Target, a cyclophilin-like domain-containing protein from Oceanospirillales (possibly a single domain of it): MRLVRAHLNALGIAMMLIPGIALSANPDTMEKTHTMNIVFDAGDQQIPATLEDSAAGRAFADMLPLTLELEDFGGGVEKIADLPTSLPDETASKGMKPAAGDITYYAPWGNLAIFRKGFKHASGLVRLGQFDADFSAIDRSGPIEVTIKRAE

Starting binder, a 124-residue nanobody (VHH): DVQLVESGGGLVQPGGSLRLSCAYSGSIRPLFVTDWYRQAPGKERELVAGIRREGIFFADSTNYADSVKGRFTISRDSAKNTVYLQMNSLKPEDTAVYYCNARRSHREDKPNYWGQGTQVTVSS

Predicted structure:
């Protein structure tokens, strides 16, 4: 009985090699945790957001940095701006039901649309991502200039 | 760049009708505000009718000068990138050069685009 416990303790020592695999705390891995993360710089606030790993999300990320003037639209339901080029719209026919903080593209008009509140399902909407934090600097009446850039 | 082309003007008798067209070309981008203006000889240019997009789920809103309400109708055909002004029950005082004006923003301080104008003459 005691010799079998000693062999189990030797197997327990083999589990110590797993903490030695903590060499997997690779700086490159830590740096890659911010892929597809973006920031909306609204002047006095920087608002983090995450883009979907989709054709539309990647294409939007590839045109950053962008400086846009967001303006009110749809009775204050959304903030909109033109984009310099079209985005992939393969999912536009399915559409989506927008929620507050959704960052979207309206394919029929080619504009960025940020939803301040939820609304009914709309064909033509393509979700790009969503804000990761309170976005009150954007969620207000009146035009606002933002610079959108990748997170470092 | 956006270019606006008016058409459909001409000579018509009082009580007649004309349909003006404002077609835009260049970049395929939404024009959120389109207005018709007119300028009669010796007068200032005046707003006649406007149409604006209100949102994905919202009907376009329209506005009219009091002098044309009930006689003129503004409309949009987005598939043709064209805004129309249907003018019915025309009067000699409707004689003017008609201009379309458009913006890609609801904001008045943003750049707008003018057409070259089309002449409407209402005369016996």
């Amino acid at each position: 009985m005691r010799l079998v416990r000693a062999h189990l303790n030797a197997l327990g020592i083999a589990m110590m090699l797993i903490p030695g695999i903590a060499l997997s705390a690779n700086p490159d891995t830590m740096e890659k945790t911010h892929t597809m993360n973006i920031v909306f710089d609204a002047g006095d606030q920087q608002i983090p957001a995450t883009l979907e790993d989709s054709a539309a999300g990647r294409a939007f990320a590839d045109m950053l940095p962008l400086t846009l003037e967001l303006e009110d639209f749809g009775g204050g339901v959304e903030k909109i701006a033109d984009l310099p080029t079209s985005l992939p719209d393969e999912t536009a026919s399915k559409g989506m039901k927008p929620a507050a903080g959704d960052i979207t593209y309206y394919a029929p008009w080619g504009n960025l649309a940020i939803f301040r509140k939820g609304f009914k399902h709309a064909s033509g909407l393509v979700r790009l991502g969503q804000f990761d934090a309170d976005f009150s600097a954007i969620d207000r009446s009146g035009p606002i200039e933002v610079t959108i850039k990748r997170a470092e | 760049d956006v270019q606006l082309v008016e058409s459909g003007g001409g000579l018509v008798q009082p009580g007649g009708s004309l349909r003006l067209s404002c077609a835009y070309s260049g970049s395929i981008r939404p024009l959120f505000v389109t207005d018709w203006y007119r300028q009669a000889p010796g007068k200032e240019r005046e707003l006649v009718a406007g149409i604006r997009r209100e949102g994905i789920f919202f009907a376009d809103s329209t506005n009219y000068a009091d002098s044309v309400k009930g006689r003129f109708t503004i409309s949009r055909d987005s598939a043709k990138n064209t805004v129309y002004l249907q003018m019915n029950s025309l009067k000699p005082e409707d004689t003017a050069v008609y201009y379309c004006n458009a913006r890609r923003s609801h904001r008045e301080d943003k750049p707008n685009y003018w057409g070259q104008g089309t002449q409407v003459t209402v005369s016996s």

The site combined aromatic and aliphatic target residues (F73, I80, Y106, W109, F119), a glycine-containing loop (G74, G75) and acidic side chains (E69, E71, D82). In the starting complex, CDR1 and CDR2 of the binder covered the nonpolar part, while CDR3 made polar contacts with E69 and E71. Residues are numbered sequentially along each chain, not by an antibody scheme. All structures and binding effects described here were computed, and however plausible, none was measured.

## Variant 1: R104H

R104H, in CDR3, ranked worse than the starting design, which remained the current lead. The arginine had only grazed target D82, yet with histidine the binder could not be placed reliably. A shorter, mostly neutral side chain may have forfeited a useful attraction to that carboxylate.

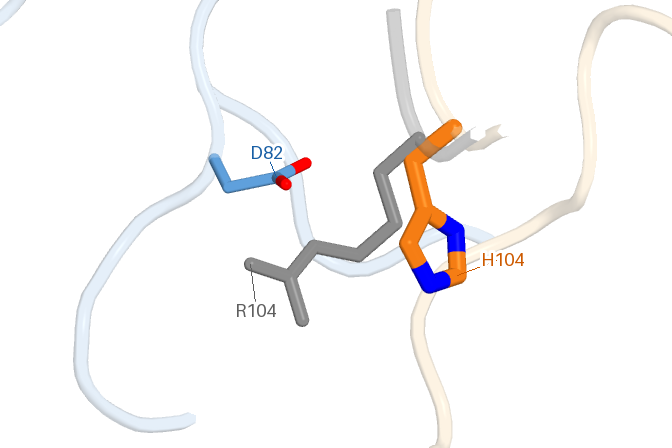
R104H beside target D82, with the old side chain in gray, the new one in orange and target residues in blue, as in all close-ups. Dashes in these pictures mark polar contacts in a single prediction; the discussion ignores those that don't recur across predictions.

## Variant 2: R107S

The CDR3 mutation R107S gave a predicted gain and was carried forward. Arginine had formed a salt bridge with target E69 and lain against P143, whereas serine only skimmed E69 and E71. Elsewhere, binder F32, F58 and R104 picked up packing on target N111, G75 and D82, respectively, while binder R53 left F73. Removing a long side chain may have let the binder settle in a way that outweighed the lost salt bridge.

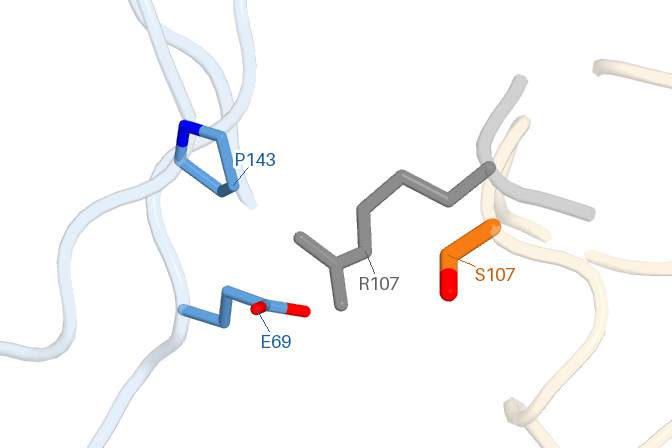
R107S with target E69 and P143.

## Variant 3: F58Q

A large predicted loss followed F58Q in CDR2, and the mutation was discarded. The phenylalanine ring had rested on target G74 and G75, where the absence of side chains exposes backbone to a flat partner. Glutamine left the binding mode uncertain, possibly because it replaced that ring in this particular background.

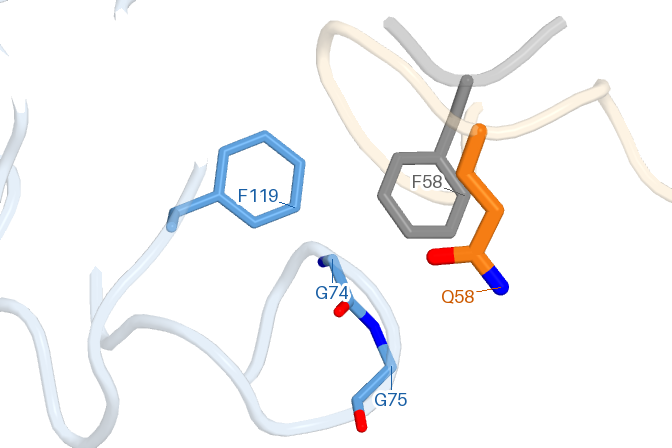
F58Q with target G74, G75 and F119.

## Variant 4: H106Y

H106Y, in CDR3, was computed to be strongly unfavorable. Binder H106 had packed against target F73 and made a backbone hydrogen bond to E71. No dependable complex emerged with tyrosine, whose larger ring may not have fitted so close to the target strand.

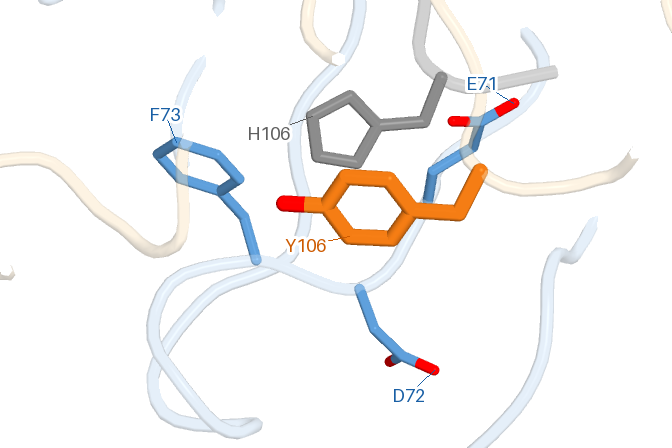
H106Y with target E71, D72 and F73.

## Variant 5: I56V

With I56V in CDR2, the binder ranked far worse than the current lead. The isoleucine had nestled against target Y106, F119 and L125, and the valine variant had no well-defined placement. Removing one methylene group plausibly left this hydrophobic pocket underfilled.

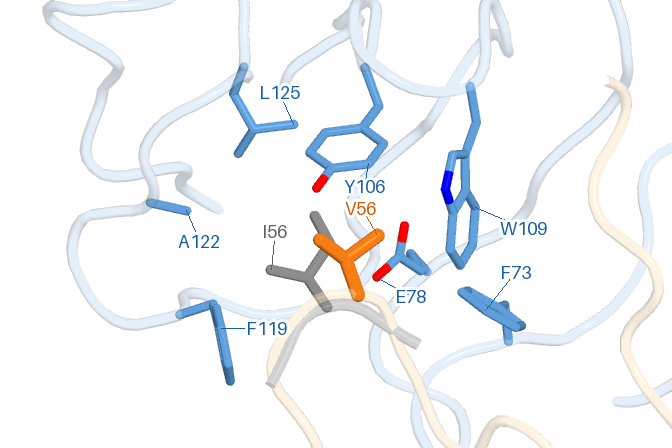
I56V among target F73, E78, Y106, W109, F119, A122 and L125.

## Variant 6: G55W

G55W, also in CDR2, was expected to reduce affinity sharply. The glycine had lain in marginal contact with target F73, G74 and W109, and tryptophan yielded no credible complex. There was probably no room for an indole, or the loop needed a backbone conformation that glycine adopts most easily.

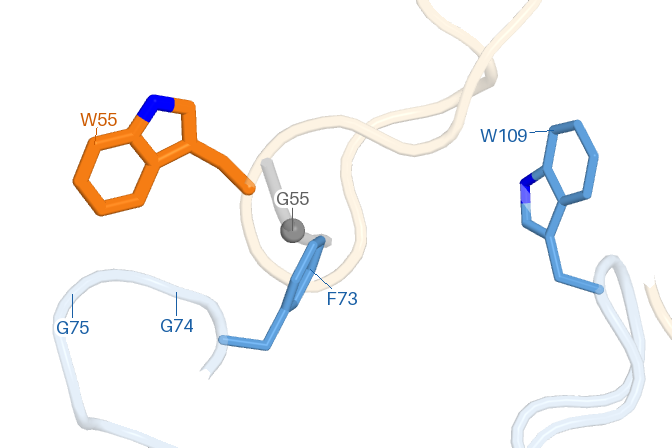
G55W with target F73, G74, G75 and W109.

## Variant 7: I56L

The isomeric mutation I56L produced a large predicted loss. Isoleucine's packing on target Y106, F119 and L125 gave way to an unresolved binding mode. Since leucine preserves volume and valine preserves β-branching, the two results suggested that the pocket required both the size and the shape of isoleucine.

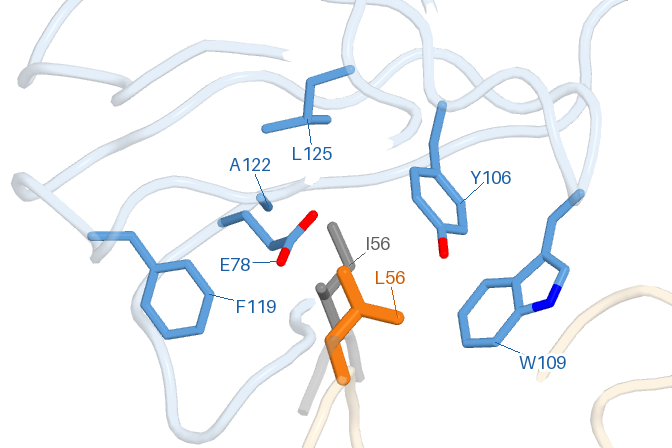
I56L among target E78, Y106, W109, F119, A122 and L125.

## Variant 8: G55L

G55L ranked far below the current lead. In place of glycine's light contact with target F73, G74 and W109, there was again no trustworthy placement. Leucine is smaller than tryptophan but fared similarly, consistent with either very limited space or a backbone requirement for glycine.

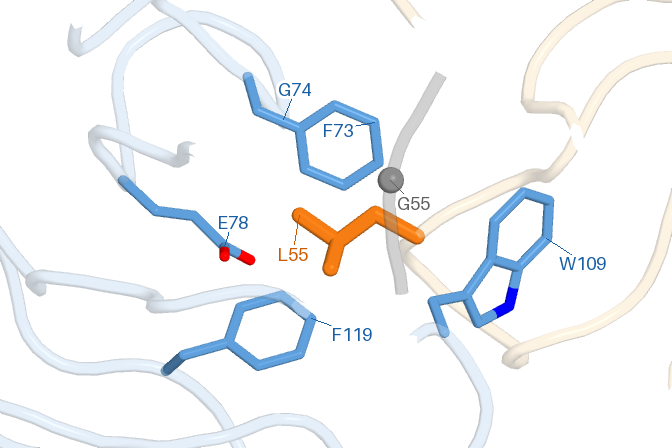
G55L with target F73, G74, E78, W109 and F119.

## Variant 9: R29G

R29G, in CDR1, was computed to be favorable and joined R107S in the current lead. Arginine had merely brushed target W109, and glycine brushed both W109 and D82. The larger change was among its neighbors: binder P30 gained packing on target F73, I80 and N111, while binder F32 withdrew from F73, I80 and W109. Glycine may have freed the loop to reseat itself at little cost.

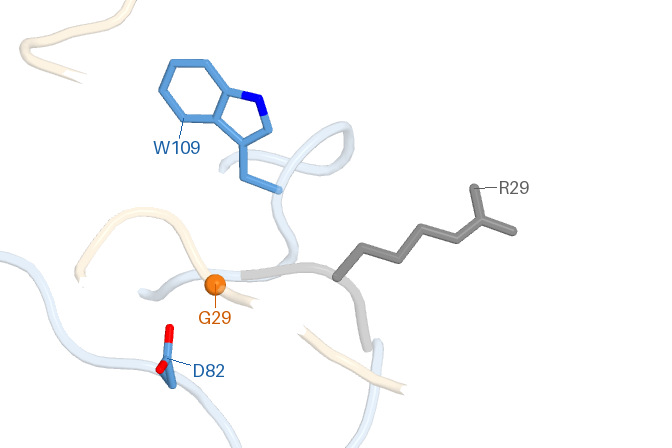
R29G with target D82 and W109, the old binder laid onto the new pose.

## Variant 10: R53K

The conservative CDR2 mutation R53K was strongly unfavorable in the computation. Lysine packed on target F73 and W109, just as arginine had. Binder F32 regained I80 and W109, binder I56 reached W109, and binder P30 lost F73, I80 and N111. These contacts did not readily explain the result, although a flat guanidinium group may suit aromatic neighbors better than an amine does.

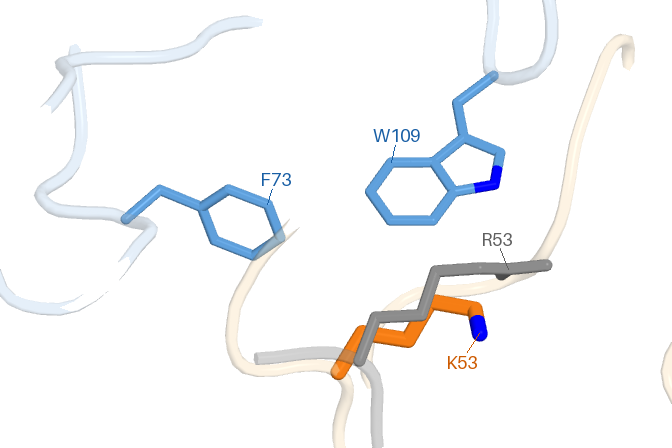
R53K with target F73 and W109.

## Variant 11: F58Q

Introduced into the lead that now carried R29G, F58Q left the ranking essentially unchanged and was not retained. Phenylalanine had packed on target G74, and glutamine made only glancing contact with G74 and G75. The contrast with variant 3 suggested that the ring's importance depended on the rest of the binder, perhaps on how CDR1 was seated.

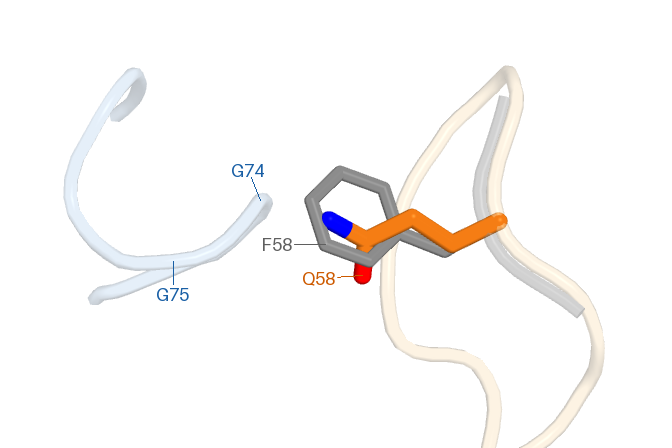
F58Q with target G74 and G75.

## Variant 12: L31P

L31P, in CDR1, was expected to enhance affinity and became part of the current lead. Leucine had packed on target E71 and I80, whereas proline made no persistent contact. Binder F32 returned to target F73, I80 and W109, and binder P30 released F73, I80 and N111. Proline may have stiffened the loop in a shape that presented F32 well. A similar exchange had accompanied R53K, however, so it could not alone account for the gain.

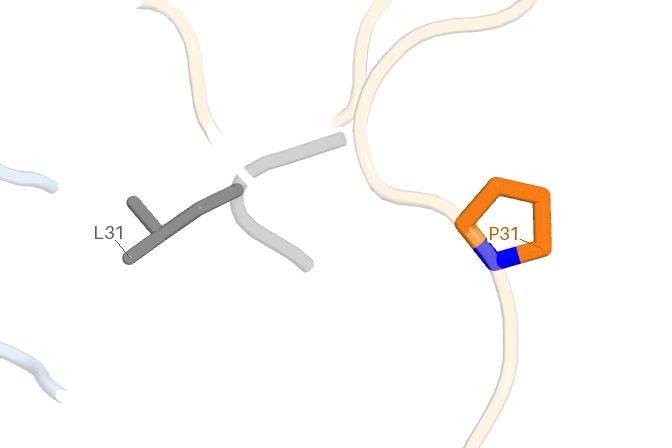
L31P, with the old binder laid onto the new pose and no target residue close enough to be drawn.

## Variant 13: I28V

The CDR1 mutation I28V was computed to be roughly neutral, so isoleucine was kept. Its packing on target D82 was replaced by faint contacts with D82, W109 and G110. Unlike binder position 56, this position apparently depended little on a close fit.

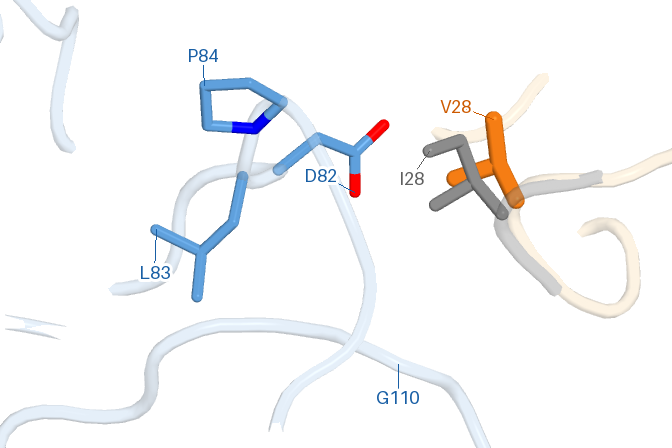
I28V with target D82, L83, P84 and G110.

## Variant 14: R104N

R104N, in CDR3, brought a large predicted loss. In the current lead, the arginine packed on target D82, formed a salt bridge with it and hydrogen-bonded to the backbone of W109. Asparagine scarcely reached D82. Binder F32 also lost target W109 and N111, and new packing of binder I28 on S86 and G110 and of binder R53 on F73 did not compensate. Together with R104H, this pointed to a need for a long, positively charged side chain.

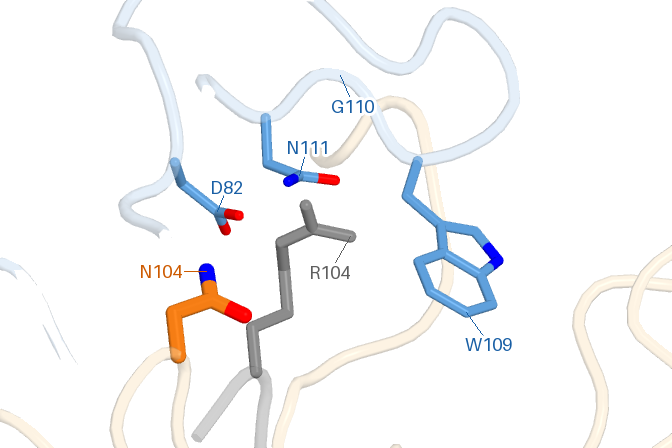
R104N with target D82, W109, G110 and N111.

## Variant 15: P30M

P30M, in CDR1, ranked much worse than the current lead. Proline had lain against target W109, but methionine found no stable partner, and the only new packing was of binder R53 on F73. The compact ring probably both complemented the indole and constrained the loop.

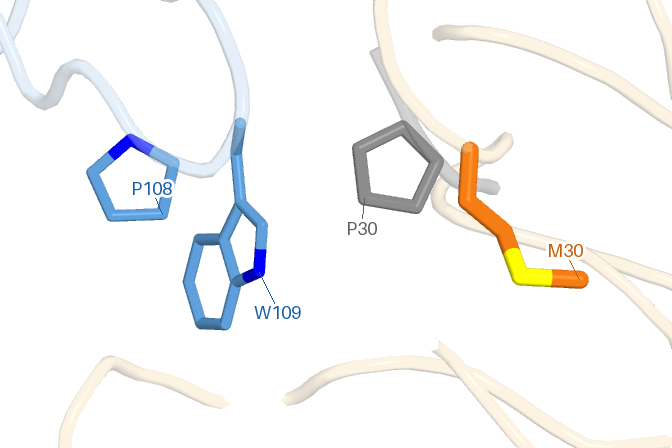
P30M with target P108 and W109.

## Final design and preferences of the site

The best design was variant 12, carrying R29G, L31P and R107S. It ranked far better than the start, and its interface was predicted with confidence.

Final sequence: DVQLVESGGGLVQPGGSLRLSCAYSGSIGPPFVTDWYRQAPGKERELVAGIRREGIFFADSTNYADSVKGRFTISRDSAKNTVYLQMNSLKPEDTAVYYCNARRSHSEDKPNYWGQGTQVTVSS

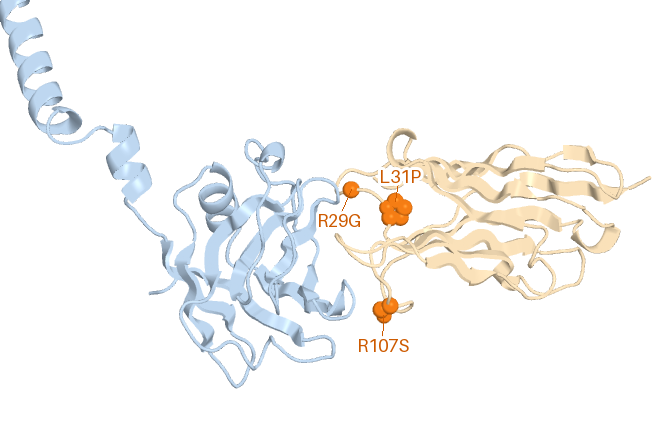
The whole final complex, with the target in pale blue, the binder in pale orange and side chains that differ from the start as orange spheres.

The predictions favored a closely fitted nonpolar core around target W109, which was contacted by binder P30, F32, R53 and I56. F32 also covered target F73, I80 and N111, and I56 lay against E78, Y106 and L125. Binder F57 extended the core over target P98, F115, F119, K120 and A122, although neither it nor F32 was mutated. Polar anchors came from binder R104 (target D82 and the W109 backbone), S105 (E71), K110 (E69) and the E54 backbone (G74). Of these, only R104 was varied.

On the binder, the predictions therefore favored proline at 30, arginine at 53 and 104, glycine at 55, isoleucine at 56 and histidine at 106, against target F73. Position 28 tolerated valine, and the ring at 58 was dispensable in one background only. Positions 29, 31 and 107 did better with compact residues that made little direct contact, apparently by letting their neighbors engage. The changes to avoid were added bulk at 55 or 106, a flexible chain at 30, a shorter neutral residue at 104, and seemingly conservative substitutions at 53 or 56.